How does a small protein hold on to a surface where nonpolar side chains lie among charged groups and exposed backbone? Covering the nonpolar parts releases water, but any polar group buried along with them needs a new partner. That is the problem posed by this site on xanthine phosphoribosyltransferase from a Methylocystaceae bacterium.

Target sequence: MKYEMISWARFHQDCRLLAEKLNSLGSFSTLIAVTRGGLAPAAILARELDIRIVETIGIKSYEQETQRGAASVIKGLSGAIATRPVEEILVIDDLADTGTTAQALRRILPGATFVAPYVKPQGACFIDHFIAQFPQDVWIYFPWDTDQDSLYRAPLARKEGAGV

Starting minibinder: MALKDAYVEYFRKRVREGKVSDEELVEIISALIQLVQGEDASEVLKSKEVRERIRKIAADPSLSDEEFLNKLTEYIEYARKQSQ

The predicted pose of the binder on its target:
């Protein structure tokens, strides 16, 4: 089994490279983070691109997998951004693997710019700008999901219910 | 172009092309209504009659995009009252 571990240092560097690329392409005034993975890169992009209007959108796959692209919005967008110029909206996620999330979001955010630091081949066509592409069969371990002794550490609340 | 206007333009184009599934209609219209009214239209959109009326309004070439949005929001409100 092939995997790639992304350190915090590498992740920070890649998100700053993504921000540099985006800054050269135009002016962006609104950032939408796809929760939860998009929260971390969004913090870096918002700071580097000087974007103060930051919003989130939450997507969950249907309990039964009926077909590719099936998703439900569990946290929608607020009316505060309804009048924002769509040409100035960035949508950020951490990874586009199969592209199911991005595909669904393009139907409800037509004309926005979709970005992620990382893609895999199946997801790449739904992402306008990215920094690195990994093979489809590579597992990507993000720094917020790992620790020193394991490739994956479950969220604290799930495991014991005691996070203090 | 304002985000809400992009939703309308995209949706109407795809309806006229015959390319909007029921699932896609529910996704787009729910997002649009929440964006402009702050309301959850998902329950009303379960009705096939409601979805087909929305398709007809969207396809109507006599309506500007602004007029479509106004009629859509009025129709959603009407449909919500009918279900009460």

All structures and binding outcomes here are computer predictions, not measurements. Each round makes replacements in the best binder so far, called the reference. The first reference is the starting design, which the model cannot place on the target with confidence.

Q: Round 1 makes Y10L in the binder's first helix and Q34R in its second. Neither original residue has a known target partner. What happens?

A: Predicted binding is reduced. The variant also lacks a reliable placement, so contacts offer no explanation.

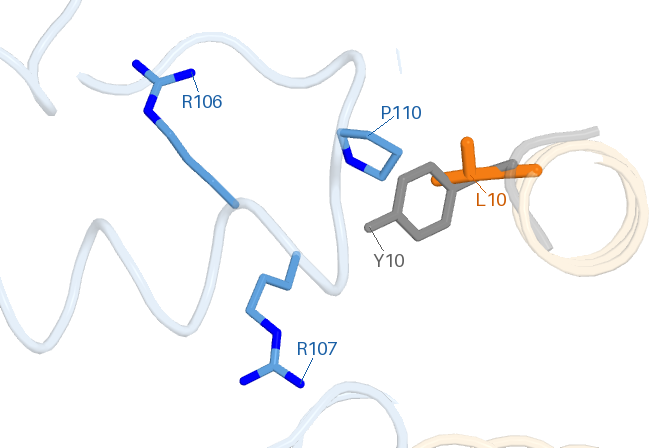
Y10L near target Arg106, Arg107 and Pro110, with the old side chain gray, the new one orange and target residues blue. The close-ups each come from a single predicted structure, whose polar contacts are dashed; the text follows the consensus of the predictions, so the two can differ.

Q: Round 2 tries L3M in the first helix, where the leucine's contacts are uncertain. How does a more flexible side chain fare?

A: It reduces predicted binding, and the binder's position remains unresolved.

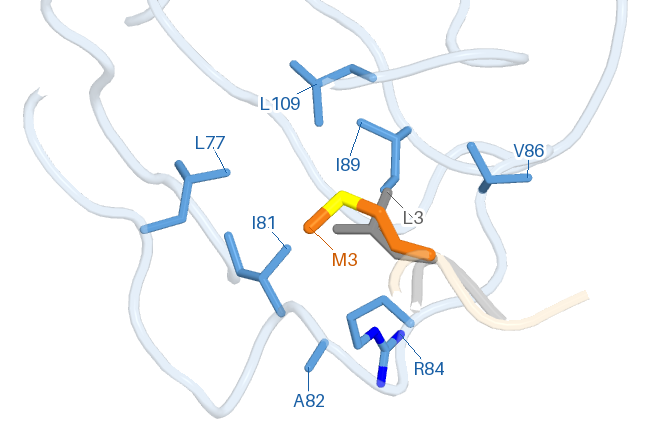
L3M with target residues including Ile81, Ile89 and Leu109.

Q: Round 3 pairs Q34F with L35H, at second-helix positions with no established contacts. What follows?

A: Predicted binding is again reduced. Without a dependable pose, neither ring can be singled out.

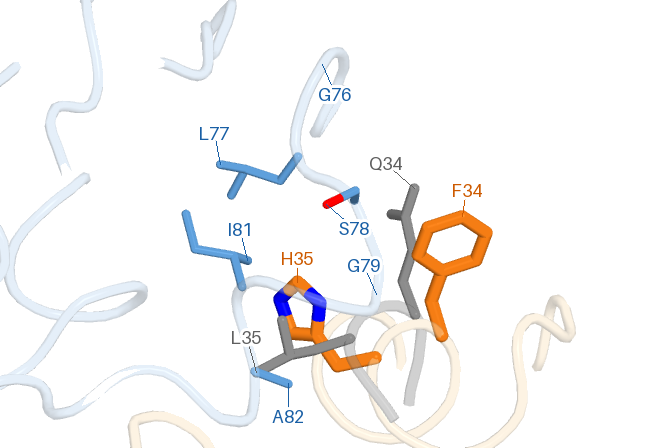
L35H and Q34F near target Gly76, Leu77 and Ala82.

Q: Round 4 combines M1Q at the binder's tip with K4R in the first helix, neither having assigned partners. What is the effect?

A: The pair reduces predicted binding, for reasons the uncertain structure cannot supply.

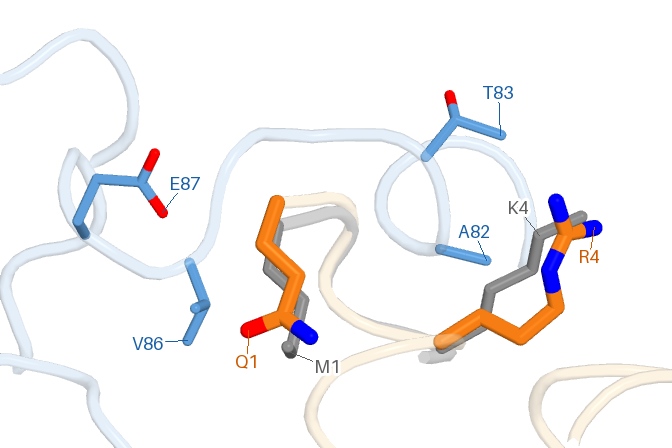
M1Q and K4R with target Ala82, Thr83, Val86 and Glu87.

Q: Round 5 makes binder Leu3, its contacts still unknown, small and polar with L3S. What results?

A: Predicted binding is reduced, with no trustworthy pose to interpret. The starting design remains the reference.

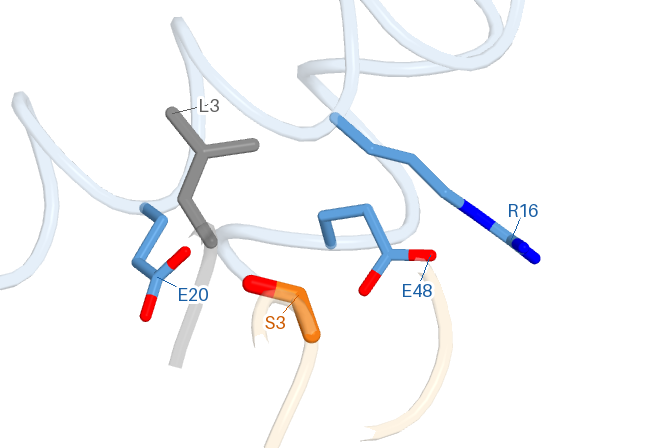
L3S near target Arg16, Glu20 and Glu48, with the old binder superimposed on the new pose.

Q: Round 6 makes I28M in the second helix, where the isoleucine has no known partner. What changes?

A: Predicted binding is improved, and the binder now takes a confident pose. Its Met28 lies against target Arg107. An unbranched, flexible side chain plausibly follows the arginine's hydrocarbon stem better than isoleucine can. I28M is carried forward.

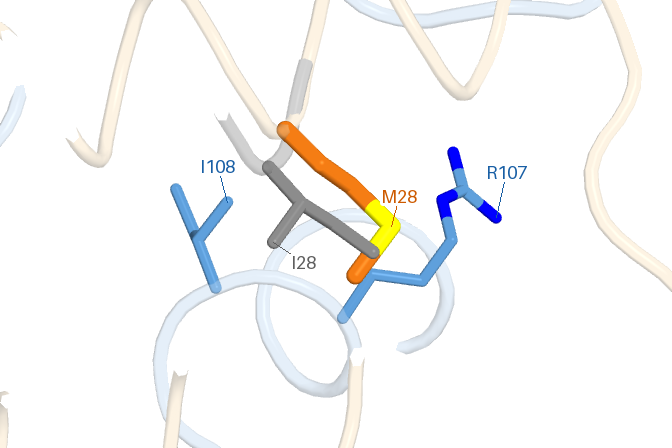
I28M beside target Arg107 and Ile108.

Q: Round 7 joins L3M with A31L. Binder Leu3 nestles among target Ile81, Ala82, Ile89 and Leu109, with backbone hydrogen bonds to Ala82 and Arg84, while binder Ala31 touches target Ile108. How does the pair do?

A: Predicted binding is reduced. Both positions keep their partners, Met3 adds target Val86, and binder Gln34 hydrogen-bonds to the backbone of target Leu77. However, binder Met28 leaves target Arg107, and binder Leu35 leaves target Ala82. The longer side chains may disturb the second helix's seating.

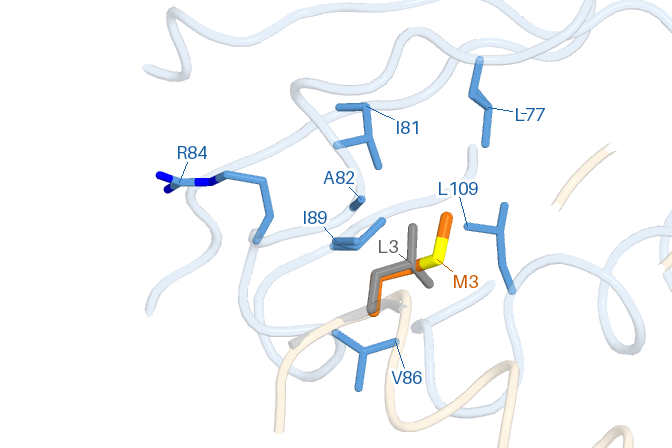
L3M among target residues including Ile81, Val86, Ile89 and Leu109.

Q: Round 8 tests Q34Y and L35N. The glutamine grazes target Gly76 and Leu77, and the leucine rests on target Ala82. What is the outcome?

A: Predicted binding is greatly reduced, and the pose becomes unreliable. Losing a nonpolar contact at position 35 could be responsible, as could the ring at 34.

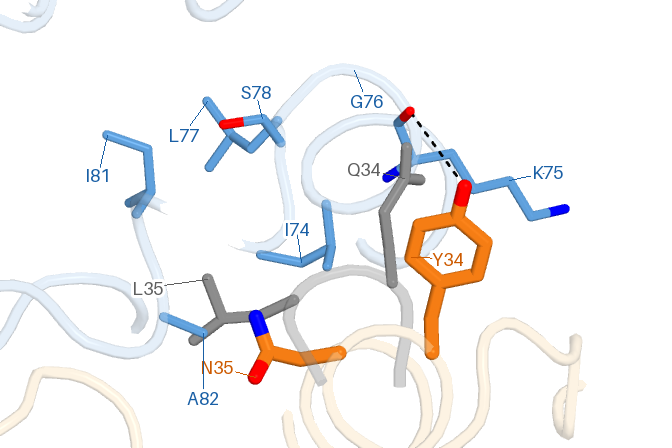
L35N and Q34Y near target Gly76, Leu77 and Ala82.

Q: Round 9 brings Y7Q and L25I. Binder Tyr7, in the first helix, leans on target Ile108, while Leu25, in the second, makes no consistent target contact. What happens?

A: Predicted binding is greatly improved. Gln7 hydrogen-bonds to the backbone of target Ile108, and binder Glu27 gains contact with that residue, although binder Leu3 stops packing against target Ala82. Ile25 stays off the interface. The amide probably satisfies an exposed backbone group, but its share of the gain is not isolated. Both replacements enter the reference.

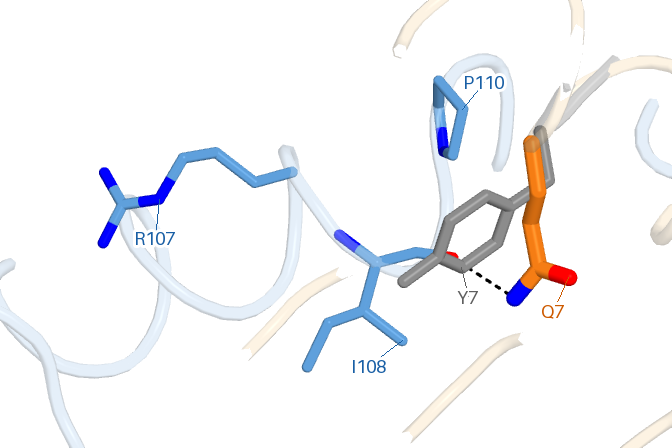
Y7Q with target Arg107, Ile108 and Pro110.

Q: Round 10 makes L3A and E27M. Binder Leu3 sits among target Ile81, Ile89 and Leu109, while Glu27, in the second helix, forms a salt bridge with target Arg107 and touches Ile108. What follows?

A: The result is a large reduction in predicted binding, with a shifted pose. Ala3 now meets target Leu95, Met27 only brushes target Met1, and binder Gln7 loses its hydrogen bond. Removing a hydrophobic anchor and a charge pair together probably unseats the binder.

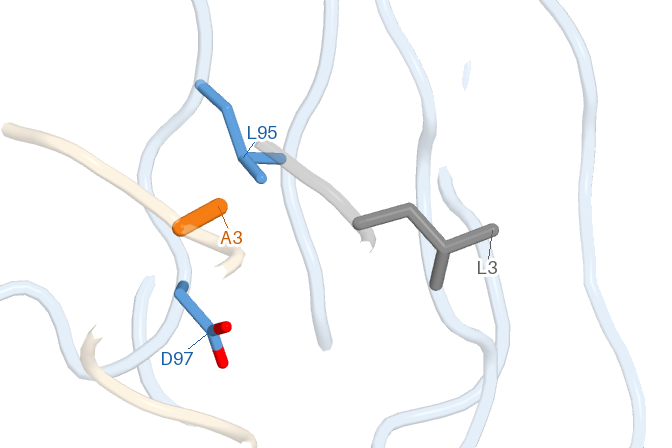
L3A near target Leu95 and Asp97, with the old binder overlaid on the new pose.

Q: Round 11 tries A6Q in the first helix, where the alanine sits against target Val86. How does it fare?

A: Predicted binding is sharply reduced. The binder shifts, and its Gln6 hardly reaches the valine. A methyl group seems to suit this close, nonpolar contact better than a long polar side chain.

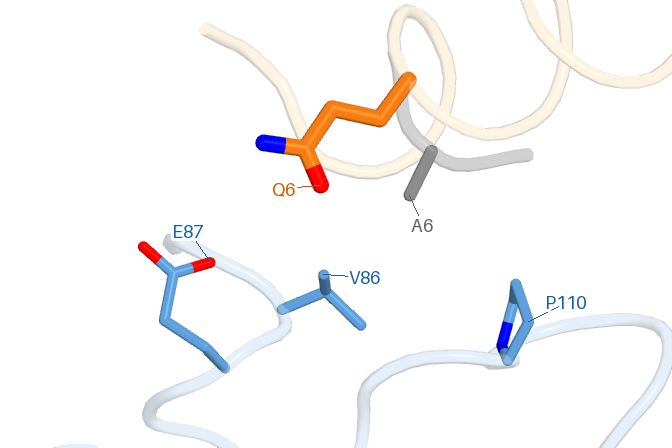
A6Q with target Val86, Glu87 and Pro110.

Q: Round 12 makes S30A, at a second-helix position without a regular target partner. What is the effect?

A: Predicted binding is essentially unchanged, so the reference stands. Ala30 also stays clear of the target. Binder Gln34 gains a hydrogen bond to the backbone of target Leu77, with no evident benefit.

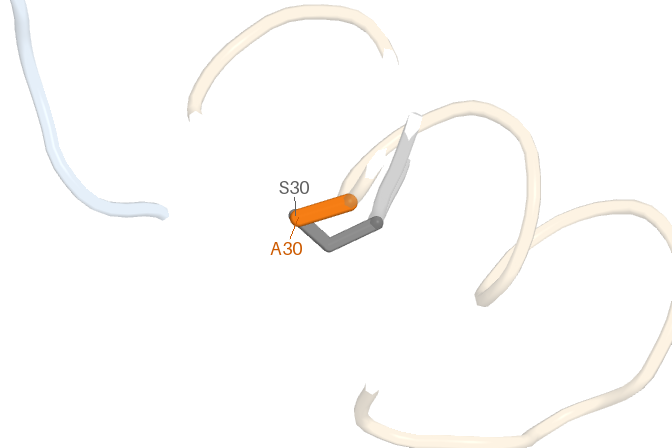
S30A, with no target residue near enough to draw.

Q: Round 13 couples K4L with V20P. Binder Lys4 touches target Ala82 and shares a backbone hydrogen bond with it, while Val20 lies in a loop off the interface. What results?

A: Predicted binding is improved, and both replacements are kept. Leu4 preserves both interactions, Pro20 stays off the target, and binder Gln34 and Leu35 settle against target Gly76 and Leu77, respectively. Leucine may suit the nonpolar alanine better, or proline may stiffen the loop; this round cannot separate the two.

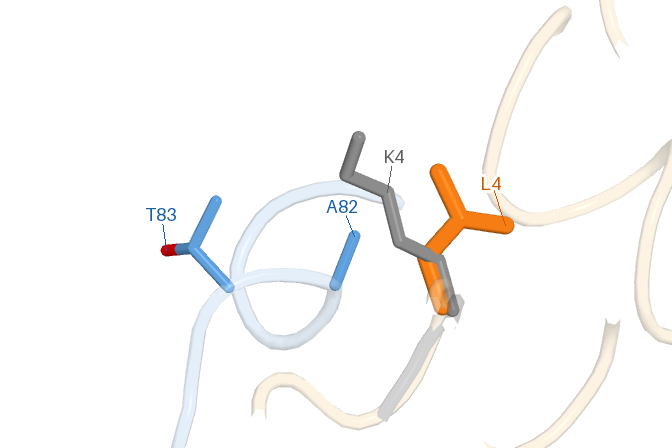
K4L beside target Ala82 and Thr83.

Q: Round 14 makes A2G and A6H. Binder Ala2, just before the first helix, contacts target Thr83, and Ala6 contacts target Val86. What happens?

A: Predicted binding is greatly reduced. His6 keeps the valine and adds packing and a backbone-directed hydrogen bond at target Pro110. Yet Gly2 only skims target residues 82 to 85, and binder Met1 loses its hydrogen bond to target Glu87. Glycine may loosen the tip, or histidine may crowd position 6, consistent with round 11.

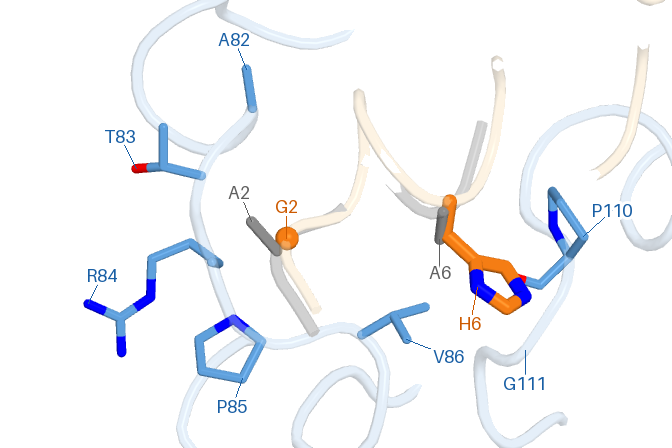
A2G and A6H near target Thr83, Val86 and Pro110.

Q: Round 15 reverses a charge with E27K, where the binder's glutamate pairs with target Arg107. What is the outcome?

A: Predicted binding is greatly reduced, and the model can no longer place the binder confidently. Lysine most likely turns attraction to the arginine into repulsion.

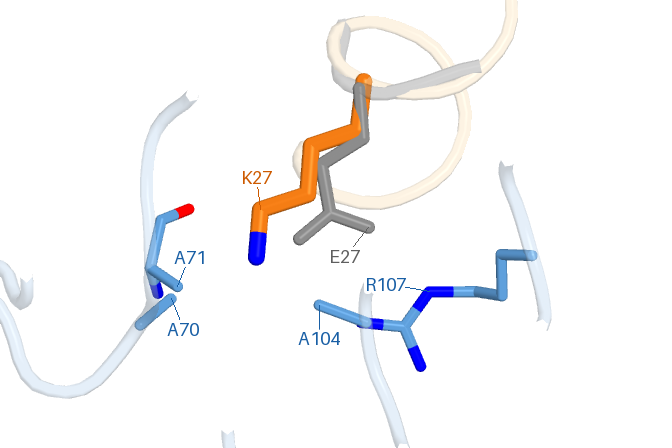
E27K near target Ala104 and Arg107, with the variant overlaid on the earlier pose.

The best design is the reference from round 13, carrying K4L, Y7Q, V20P, L25I and I28M. Its modelled interface is confident, and its predicted binding is greatly improved over the start.

Final sequence: MALLDAQVEYFRKRVREGKPSDEEIVEMISALIQLVQGEDASEVLKSKEVRERIRKIAADPSLSDEEFLNKLTEYIEYARKQSQ

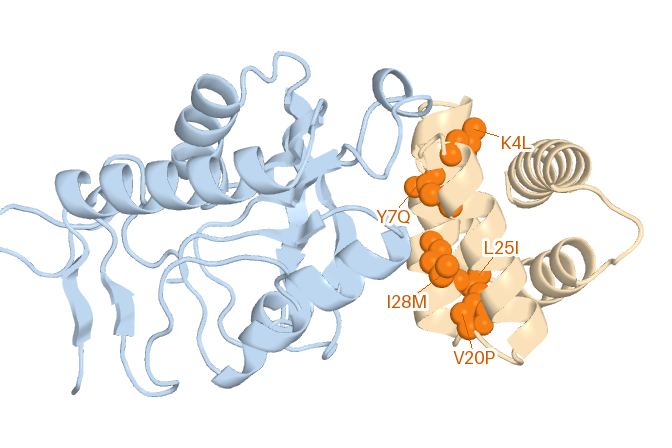
The final complex, with the target pale blue, the binder pale orange and side chains that differ from the start as orange spheres.

What does this target want? At the binder's tip, the predictions favor leucine at position 3, among target Ile81, Ala82, Ile89 and Leu109, with backbone hydrogen bonds from positions 1, 3 and 4. They favor alanine at 6 against target Val86, and glutamine at 7 reaching the backbone of target Ile108.

Around target Arg107, they favor acidic and nonpolar partners together: binder Glu24 and Glu27 form salt bridges, while Tyr10 and Met28 pack against it. Binder Ala2, Leu4, Ala31 and Leu35 add nonpolar contacts, though these positions were changed only in pairs.

The predictions argue against a positive charge at 27, larger polar side chains at 6 and, less certainly, shrinking position 3 or making 35 polar. They also show that an added contact is not enough to improve a design, especially when existing ones are lost.